# Designing an antibody Fv against an Enterococcus Tad2 protein

The target is a Thoeris anti-defense Tad2 family protein from Enterococcus.

Target sequence (residues unprefixed): MKLNIKEALVLAHSQGKCVVREKWIDIGFELSVMATNTADCCWLIDNRTDPIAPAKRWNPDLEDLTADDWKVI

Starting Fv (heavy chain H:, light chain L:, each numbered sequentially): VH: QVQLVQSGAEVKKPGSSVKVSCKASGGTFDKSLISWVRQAPGQGLEWMGGILVIFGTTNYAQKFQGRVTITADESTSTAYMELSSLRSEDTAVYYCARSNPLGSSSEDGFAVWGQGTLVTVSS VL: AIRMTQSPSSVSASVGDRVTITCRASQGIKKYLAWYQQKPGRAPKLLISTANKRQSGVPSRFSGGGSGRGFTLTISSLQLEDFATYYCQQSYRGIWTFGQGTKVEIK

Here is the predicted structure of the unmutated complex.
């Protein structure tokens, strides 16, 4: 189900889950964003490693913030 | 403005290795996908592989799997491509190219290219 | 790996002609297709990304179209500076490939 960023983040946070752009999946990146209500804000997570690679700060651009291809995972 | 500057031309013998550097200036290096693309004389472009700098994750074309290693050093904003077990058919110009697939859709392609590094493999 | 096949391999045309280059993927790649122009002795130049998005500074005579497996690059009125080789490149699912190239020659 395609979501805008507000819908995706609200839903994912309520479920303890992350969000991903369909675009990122399509170009072969297994990345996701974990939103928090803490001083850490939002994290970019690489899901390709075991264990999962250390989180980095997510610095979105305007396209990310206005996209409608967000999914909860 | 983003620029990519590559190391100079190299002459190598068969069986040896070559390591080409690609120094980025300007822009955000950590969000970059740095790819390596080669072109043999008179031939087309061939994607070898790339590295998503922020996590150091790499993808390689099957043809080069096992012979190519792509790395990046964030502290120097430099990517590297090492090709081992060189043969005469590896003679080519090697380009690095940058895209930003995690950002604007206008940067989905390789908008920035290095000047190219000629690697000649001969006895 | 996804194969990209360009046609024609070369084209000879006059200034003012309309030139169309096609690129076909061996499987569906949605819209994840870019076009490059390369002149002898130079690095490639990105013209179009995401099938149809013209890059800044690229003349409006260049346009791209298509999706799925079939794509086109069109030069609506060929100019002398458009003599070059053109490449398509897919960026679907992490392993990327170029077409073999199309050489555009000015008569």
């Amino acid at each position: 189900m395609k979501l805008n960023i507000k819908e995706a983040l609200v839903l994912a946070h309520s479920q303890g889950k992350c969000v991903v752009r369909e675009k990122w999946i399509d170009i072969g990146f297994e990345l996701s964003v974990m939103a928090t209500n803490t001083a850490d804000c939002c994290w970019l997570i690489d899901n390709r490693t075991d264990p999962i690679a250390p989180a980095k700060r997510w610095n979105p651009d305007l396209e990310d913030l206005t996209a409608d291809d967000w999914k909860v995972i | 403005q983003v620029q990519l500057v590559q190391s100079g031309a190299e002459v190598k013998k068969p069986g040896s290795s070559v390591k080409v550097s690609c120094k980025a200036s300007g822009g955000t290096f950590d969000k970059s996908l740095i790819s390596w693309v080669r072109q043999a004389p008179g031939q087309g472009l061939e994607w070898m592989g790339g590295i998503l700098v922020i996590f150091g994750t790499t993808n390689y074309a099957q043809k080069f799997q096992g012979r190519v290693t792509i790395t990046a050093d964030e502290s120097t904003s430099t990517a590297y491509m090492e090709l081992s077990s060189l043969r005469s058919e590896d003679t080519a110009v090697y380009y690095c190219a940058r895209s930003n697939p995690l950002g604007s859709s206008s940067e989905d392609g390789f908008a920035v290219w290095g000047q190219g590094t000629l690697v000649t493999v001969s006895s | 790996a996804i194969r990209m096949t360009q046609s024609p391999s070369s084209v000879s045309a006059s200034v003012g002609d309309r030139v169309t280059i096609t690129c076909r993927a061996s499987q569906g790649i949605k819209k994840y297709l870019a076009w490059y122009q390369q002149k002898p002795g130079r690095a490639p130049k990105l013209l179009i990304s995401t099938a149809n998005k013209r890059q800044s500074g690229v003349p409006s005579r260049f346009s791209g179209g298509g999706s799925g497996r079939g794509f086109t690059l069109t030069i609506s009125s060929l100019q002398l500076e458009d003599f070059a080789t053109y490449y398509c490149q897919q960026s679907y699912r992490g392993i990327w490939t170029f077409g073999q190239g199309t050489k555009v020659e000015i008569k």

All structures and binding effects here are computed predictions, untested by experiment.

## Step 1

Would you expect L:R93Y to destabilise the complex? In CDR-L3, L:R93 makes a backbone-to-backbone hydrogen bond with D26.

Prediction: Yes, the complex is likely destabilised, so the starting design remains the template. The backbone bond survives, leaving the contacts no explanation, though a positive charge may suit acidic D26.

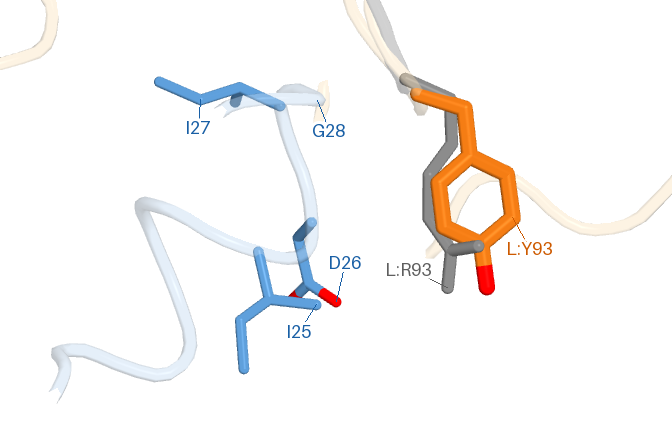
L:R93Y near D26 and I27, with the old side chain gray, the new one orange and target residues blue. In every panel, a dashed line is a polar contact in that particular model; the discussion ignores those that don't recur across predictions.

## Step 2

Does binding get worse or better with H:S105Y/L:S91N? The backbone of H:S105, in CDR-H3, hydrogen-bonds to E63, while L:S91 grazes D26 and I27.

Prediction: Most likely neither, and the template stays. H:Y105 keeps the backbone bond and L:N91 brushes I27. Neither side chain seems to contribute much.

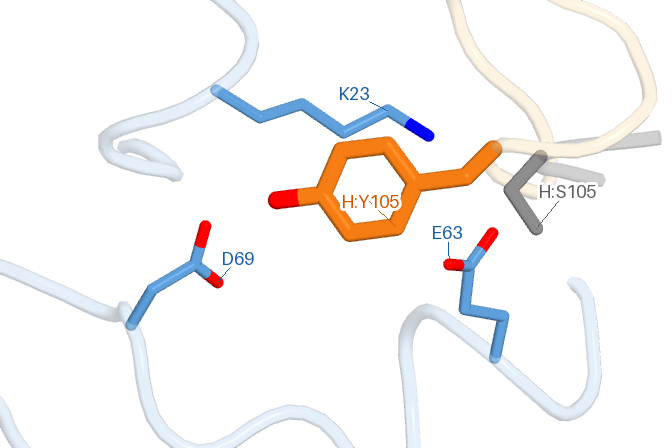
H:S105Y near K23 and E63.

## Step 3

Would H:T57Q/L:R93K make the binder better? H:T57, in CDR-H2, hardly reaches D46 and R48, and L:R93 has its backbone bond to D26.

Prediction: Probably, yes, and this becomes the template. H:Q57 hydrogen-bonds to D46 and the E30 backbone and rests against R48. L:K93 keeps its bond and adds packing on D26. Elsewhere, H:E74 gains a salt bridge with K56. Glutamine's longer reach plausibly helps, but the substitutions cannot be credited separately.

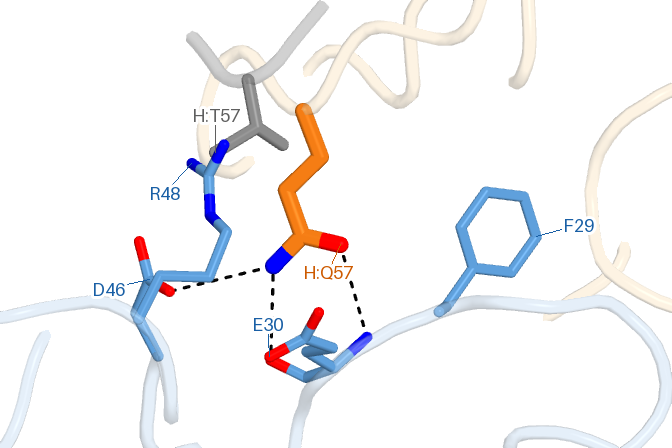
H:T57Q among F29, E30, D46 and R48.

## Step 4

Is binding better after H:F55K/H:Q57Y, or not? H:F55, in CDR-H2, lies against the strand residues L31, L44, I45 and D46, and H:Q57 links E30, D46 and R48.

Prediction: Not better. It is much worse, and the template stays. H:K55 packs only on L31 and D46. H:Y57 meets F29 and R48 but loses the bonds to E30 and D46. Placing a charge on a largely hydrophobic patch may compound that loss.

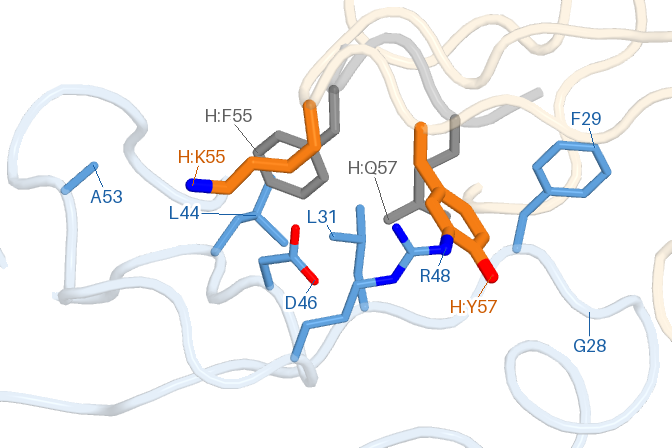
H:F55K/H:Q57Y near F29, L31, L44, D46 and R48.

## Step 5

Would H:F55Y/H:D108S/L:Y32P/L:G94S hurt the binder's grip? H:F55 covers the L31/L44 patch, and H:D108 forms a salt bridge with K23. L:Y32, in CDR-L1, hydrogen-bonds to D26 and packs on D26 and I27, while L:G94 bonds to I27 backbone to backbone.

Prediction: Yes, it would weaken binding greatly, so the template stays. The binder shifts: H:Y55 bonds to K56 and N59, H:S108 and L:P32 lie against I27, and L:S94 meets R48. These new contacts apparently cannot replace the lost salt bridge and hydrogen bonds.

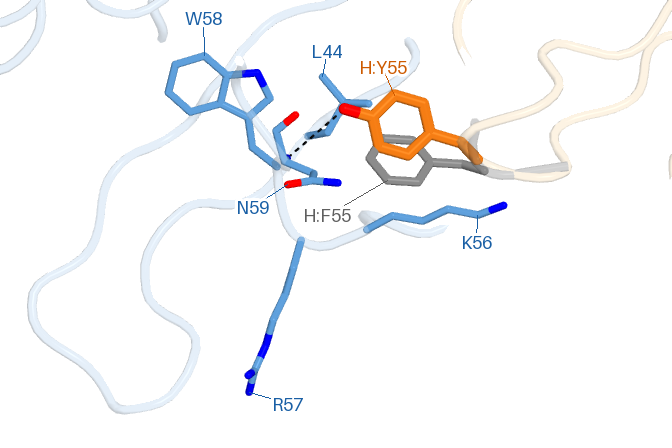
H:F55Y near L44, K56 and N59, with the old binder laid onto the new pose.

## Step 6

Would the binder bind better or worse after H:Q57R/H:S105Y/H:D108N? H:Q57 bonds to E30 and D46, H:S105 to E63 through its backbone, and H:D108 pairs with K23.

Prediction: Worse, apparently, and the template stays. H:R57 gains a salt bridge with D46 but brings positive charge close to R48. H:Y105 and H:N108 only graze the target. Repulsion and the lost K23 pairing could both contribute.

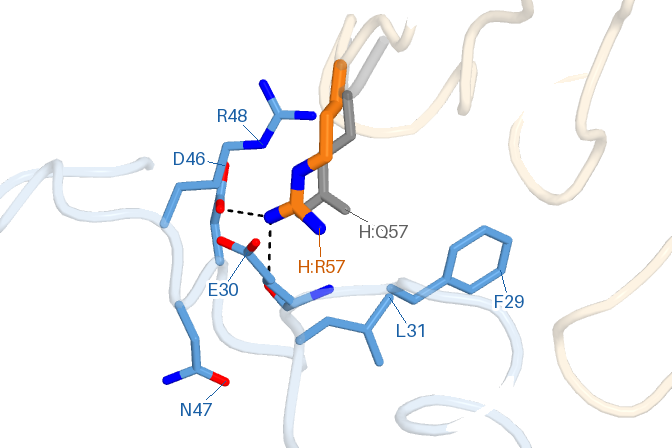
H:Q57R near E30, D46 and R48.

## Step 7

Would you expect H:Q57R/H:S104D/H:S105Y/H:D108N to destabilise the complex? This repeats the previous substitutions and also replaces H:S104, whose backbone bonds to D61 and E63.

Prediction: Yes, the complex is likely destabilised, and the template stays. H:R57 again crowds R48, now without the D46 bridge, and H:D104 puts negative charge beside D61. New bonds from H:S106 to K23 and E63 seem insufficient compensation.

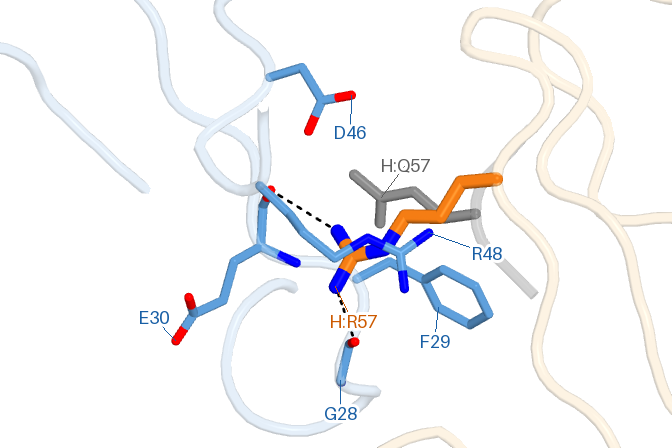
H:Q57R near F29, E30, D46 and R48.

## Step 8

Does binding get worse or better with H:Q57N/H:G103K/L:K93Y? H:Q57 bridges E30 and D46, the H:G103 backbone bonds to K23, and L:K93 both bonds to and packs on D26.

Prediction: Much worse, most likely, so the template stays. H:N57 retains only its packing on R48, suggesting that asparagine is too short for glutamine's bonds. H:K103 loses K23 and just skims D61, and L:Y93 keeps only the backbone bond.

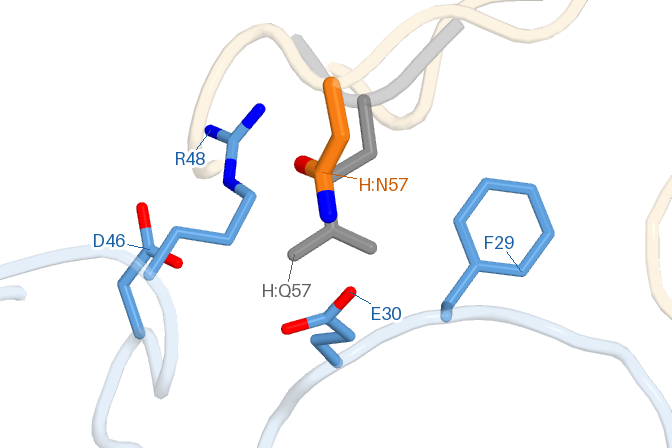
H:Q57N near E30, D46 and R48.

## Step 9

Would H:F55L make the binder better? The phenylalanine packs against L31, L44, I45 and D46, and its backbone bonds to R48.

Prediction: Probably, yes, and H:L55 enters the template. Leucine still covers L31, L44 and D46, but gives up I45 and the R48 bond. The contacts alone do not explain the gain; a smaller hydrophobic side chain may simply fit more comfortably.

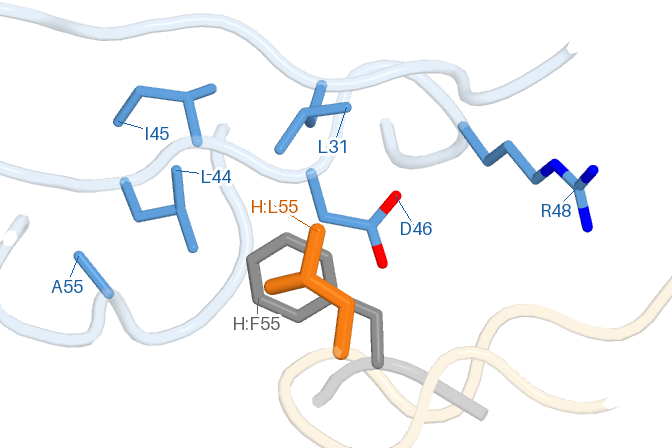
H:F55L beside L31, L44, I45 and D46.

## Step 10

Is binding better after H:L102V/H:D108G/L:Y92G, or not? H:L102, in CDR-H3, packs on W24 and L31, H:D108 now only brushes K23, and L:Y92 rests on D26.

Prediction: Not better. It is far worse, and the template stays. H:V102 leaves W24 and L31, H:G108 has no lasting contact, and L:G92 scarcely meets D26. H:N59 also loses its bond to R48. Shrinking these side chains together probably removes too much packing.

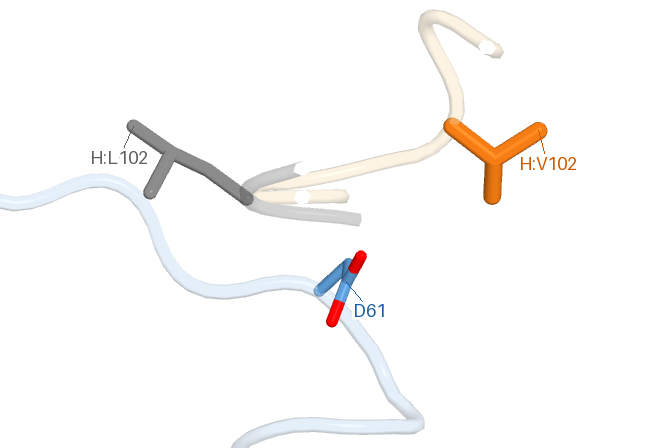
H:L102V near D61, with the old binder laid onto the new pose.

## Step 11

Would H:K31Y/H:L55G/H:S104R/L:Y92N hurt the binder's grip? H:K31, in CDR-H1, bonds to the N59 backbone, and H:L55 covers L31, L44 and D46. H:S104 now only grazes K23, D61 and E63, while L:Y92 rests on D26.

Prediction: Yes, it would weaken binding sharply, so the template stays. H:Y31 moves to L44 and the target's R57, and the H:R104 backbone bonds to D61. H:G55 offers only a backbone bond to R48, and L:N92 hardly reaches D26. Lost packing is a plausible cause, along with H:Q57 releasing D46.

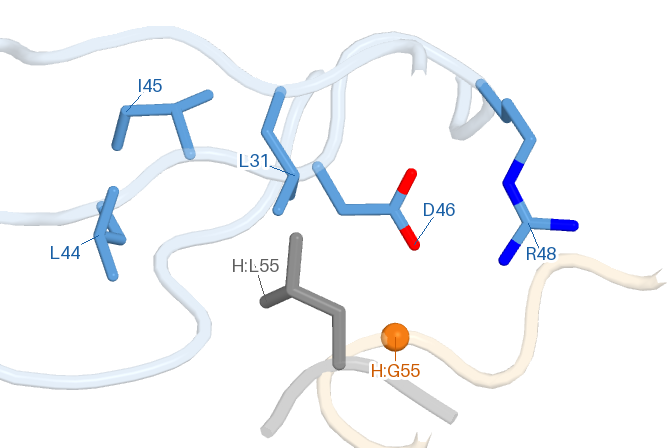
H:L55G near L31, L44, D46 and R48.

## Step 12

Would the binder bind better or worse after H:Q57R/H:S104D/L:G94A? H:Q57 bonds to E30 and D46, H:S104 makes only light contacts, and L:G94 bonds to the I27 backbone.

Prediction: Worse, apparently, and the template stays. H:R57 loses glutamine's bonds and again sits near the like-charged R48. H:D104 makes a backbone bond to D61, but L:A94 loses I27, perhaps because that geometry needs glycine's flexibility.

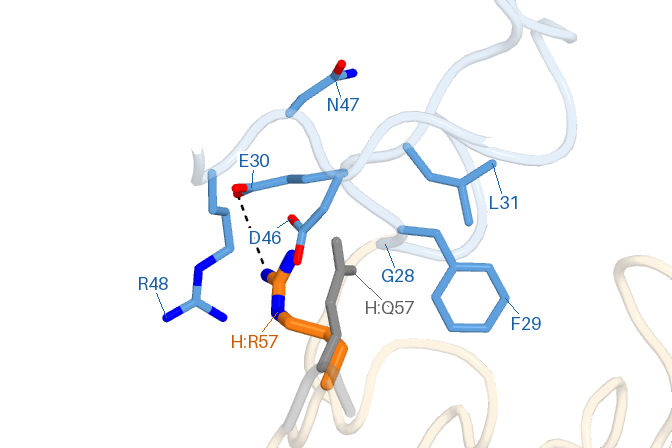
H:Q57R near E30, D46 and R48.

## Step 13

Would you expect H:S104D alone to destabilise the complex? The serine lies at the fringe of K23, D61 and E63.

Prediction: No, stability likely stays about the same, and the template is kept. H:D104 only brushes D61 and E63. This suggests that the declines in steps 7 and 12 came mainly from the accompanying substitutions.

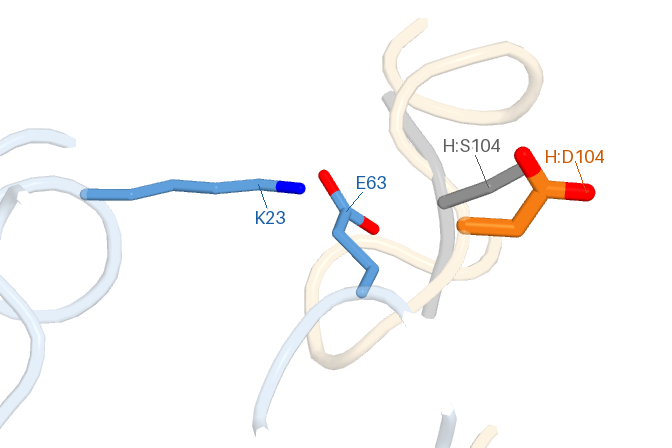
H:S104D near K23 and E63.

## Step 14

Does binding get worse or better with H:P101L/H:L102N/H:S104D? In CDR-H3, H:P101 packs on I27 and F29, H:L102 packs on W24 and L31, and H:S104 is peripheral.

Prediction: Better, most likely, and this becomes the template. H:L101 takes over the packing on W24, while H:N102 hydrogen-bonds to W24, D61 and D64. H:L52 picks up L31. H:D104 sits near the like-charged E63 and made little difference alone, so the gain probably comes from the other pair, which combines hydrophobic packing with an amide suited to acidic neighbours.

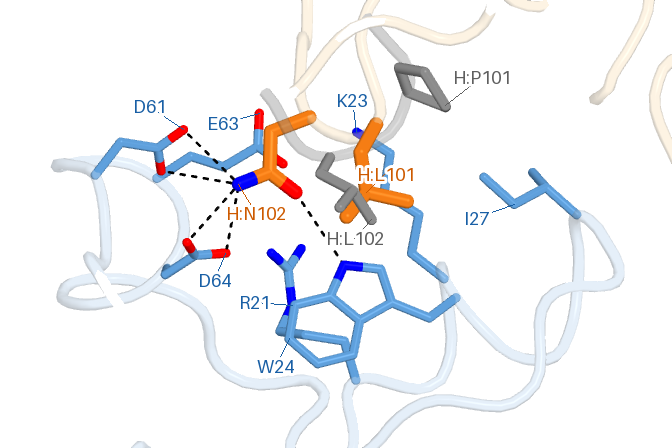
H:P101L/H:L102N among W24, I27, D61, E63 and D64.

## Step 15

Would H:L33I/H:G50S/H:G103S/H:S105D make the binder better? H:L33, in CDR-H1, packs on F29, and the H:G103 backbone bonds to E63. H:G50 and H:S105 make no persistent contact.

Prediction: Probably, yes, and all these substitutions enter the template. H:I33 keeps F29, the H:S103 backbone bonds to both K23 and E63, and H:S50 and H:D105 stay clear of the target. H:K31 gains salt bridges with D61 and D64, and L:W96 bonds to the I27 backbone. The benefit may be indirect, through better positioned loops.

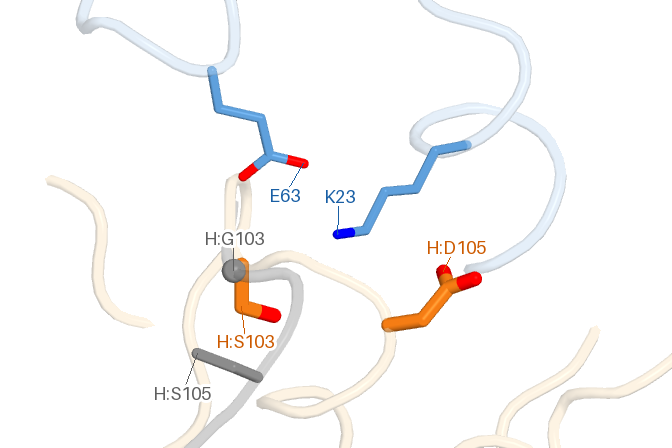
H:G103S/H:S105D near K23 and E63.

## Step 16

Is binding better after H:I54L/L:Y32L/L:S91K, or not? H:I54, in CDR-H2, packs on L44 and K56, with a backbone bond to K56. L:Y32 bonds to D26 and packs on D26 and I27, which L:S91 only grazes.

Prediction: Not better; about unchanged, so the template stays. H:L54 keeps L44 and the backbone bond, L:L32 still packs on D26, and L:K91 remains peripheral. The tyrosine's hydrogen bond appears dispensable in this combination.

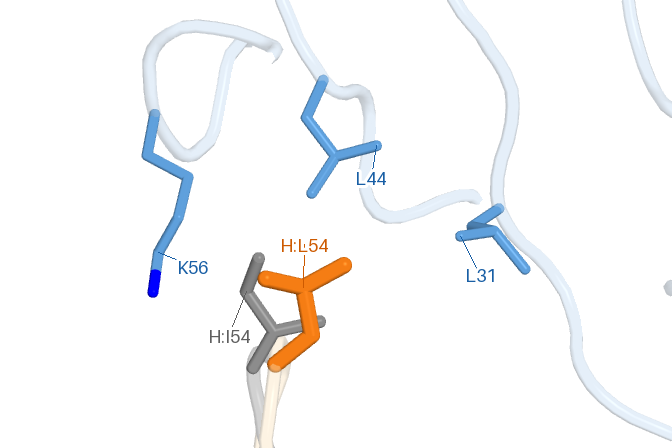
H:I54L near L31, L44 and K56.

## Step 17

Would H:N59W hurt the binder's grip? This CDR-H2 asparagine hydrogen-bonds to R48 and the G28 backbone.

Prediction: Yes, it would weaken binding severely, and the template stays. Tryptophan trades those bonds for packing on F29 and R48. H:L52 loses L31, H:Q57 loses F29, and H:N102 loses its W24 bond. The bulky ring probably disturbs its neighbours as well as removing useful polar contacts.

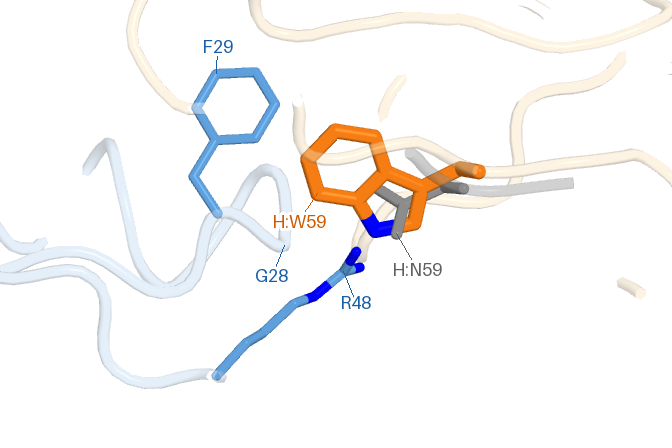
H:N59W among G28, F29 and R48.

## Step 18

Would the binder bind better or worse after H:K31L/H:L101G? H:K31 bonds to the N59 backbone and pairs with D61 and D64, while H:L101 packs on W24.

Prediction: Far worse, apparently, so the template stays. H:L31 merely brushes N59, H:G101 loses contact, and H:N102 no longer bonds to W24 or D64. Removing both the charge pairing and the packing likely loosens this whole region.

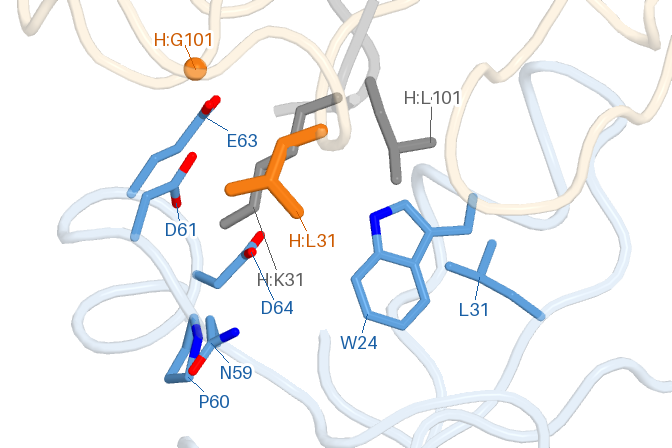
H:K31L/H:L101G near W24, N59, D61 and D64.

## What does this target want from a binder?

The best design comes from step 15 and is predicted to bind far better than the start, with a confidently modelled interface. It carries H:L33I/H:G50S/H:F55L/H:T57Q/H:P101L/H:L102N/H:G103S/H:S104D/H:S105D/L:R93K.

Final Fv: VH: QVQLVQSGAEVKKPGSSVKVSCKASGGTFDKSIISWVRQAPGQGLEWMGSILVILGQTNYAQKFQGRVTITADESTSTAYMELSSLRSEDTAVYYCARSNLNSDDSEDGFAVWGQGTLVTVSS VL: AIRMTQSPSSVSASVGDRVTITCRASQGIKKYLAWYQQKPGRAPKLLISTANKRQSGVPSRFSGGGSGRGFTLTISSLQLEDFATYYCQQSYKGIWTFGQGTKVEIK

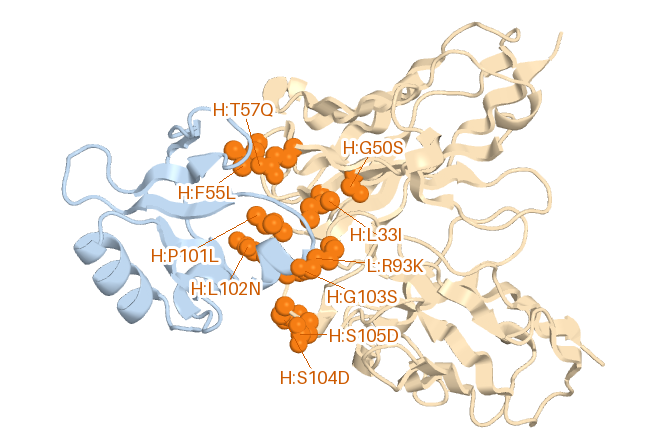
The final complex, with the target pale blue, the binder pale orange and side chains that differ from the start as orange spheres.

The predictions favor aliphatic side chains on the target's hydrophobic surfaces: H:L55 on L31 and L44, supported by H:L52 and H:I54, with H:I33 on F29 and H:L101 on W24. Around these, they favor neutral amides of suitable length: H:Q57 for E30 and D46, H:N59 for G28 and R48, and H:N102 for W24, D61 and D64.

Complementary charges complete the modelled interface, with H:K31 facing D61 and D64, H:D108 facing K23, H:E74 facing K56, and L:K30 facing E22 and D26. CDR-L3 holds D26 and I27 through L:Y92 packing and the backbones of L:K93 and L:G94. H:104, H:105 and L:91 appear more tolerant.

The clearest things to avoid are tryptophan at H:59 and tyrosine at L:93, each predicted to weaken binding alone. With less certainty, because they came in combinations, the predictions also disfavor arginine at H:57 beside R48, lysine, tyrosine or glycine at H:55, losing the charge at H:31 or H:108, and stripping the packing side chains from H:101 or L:92.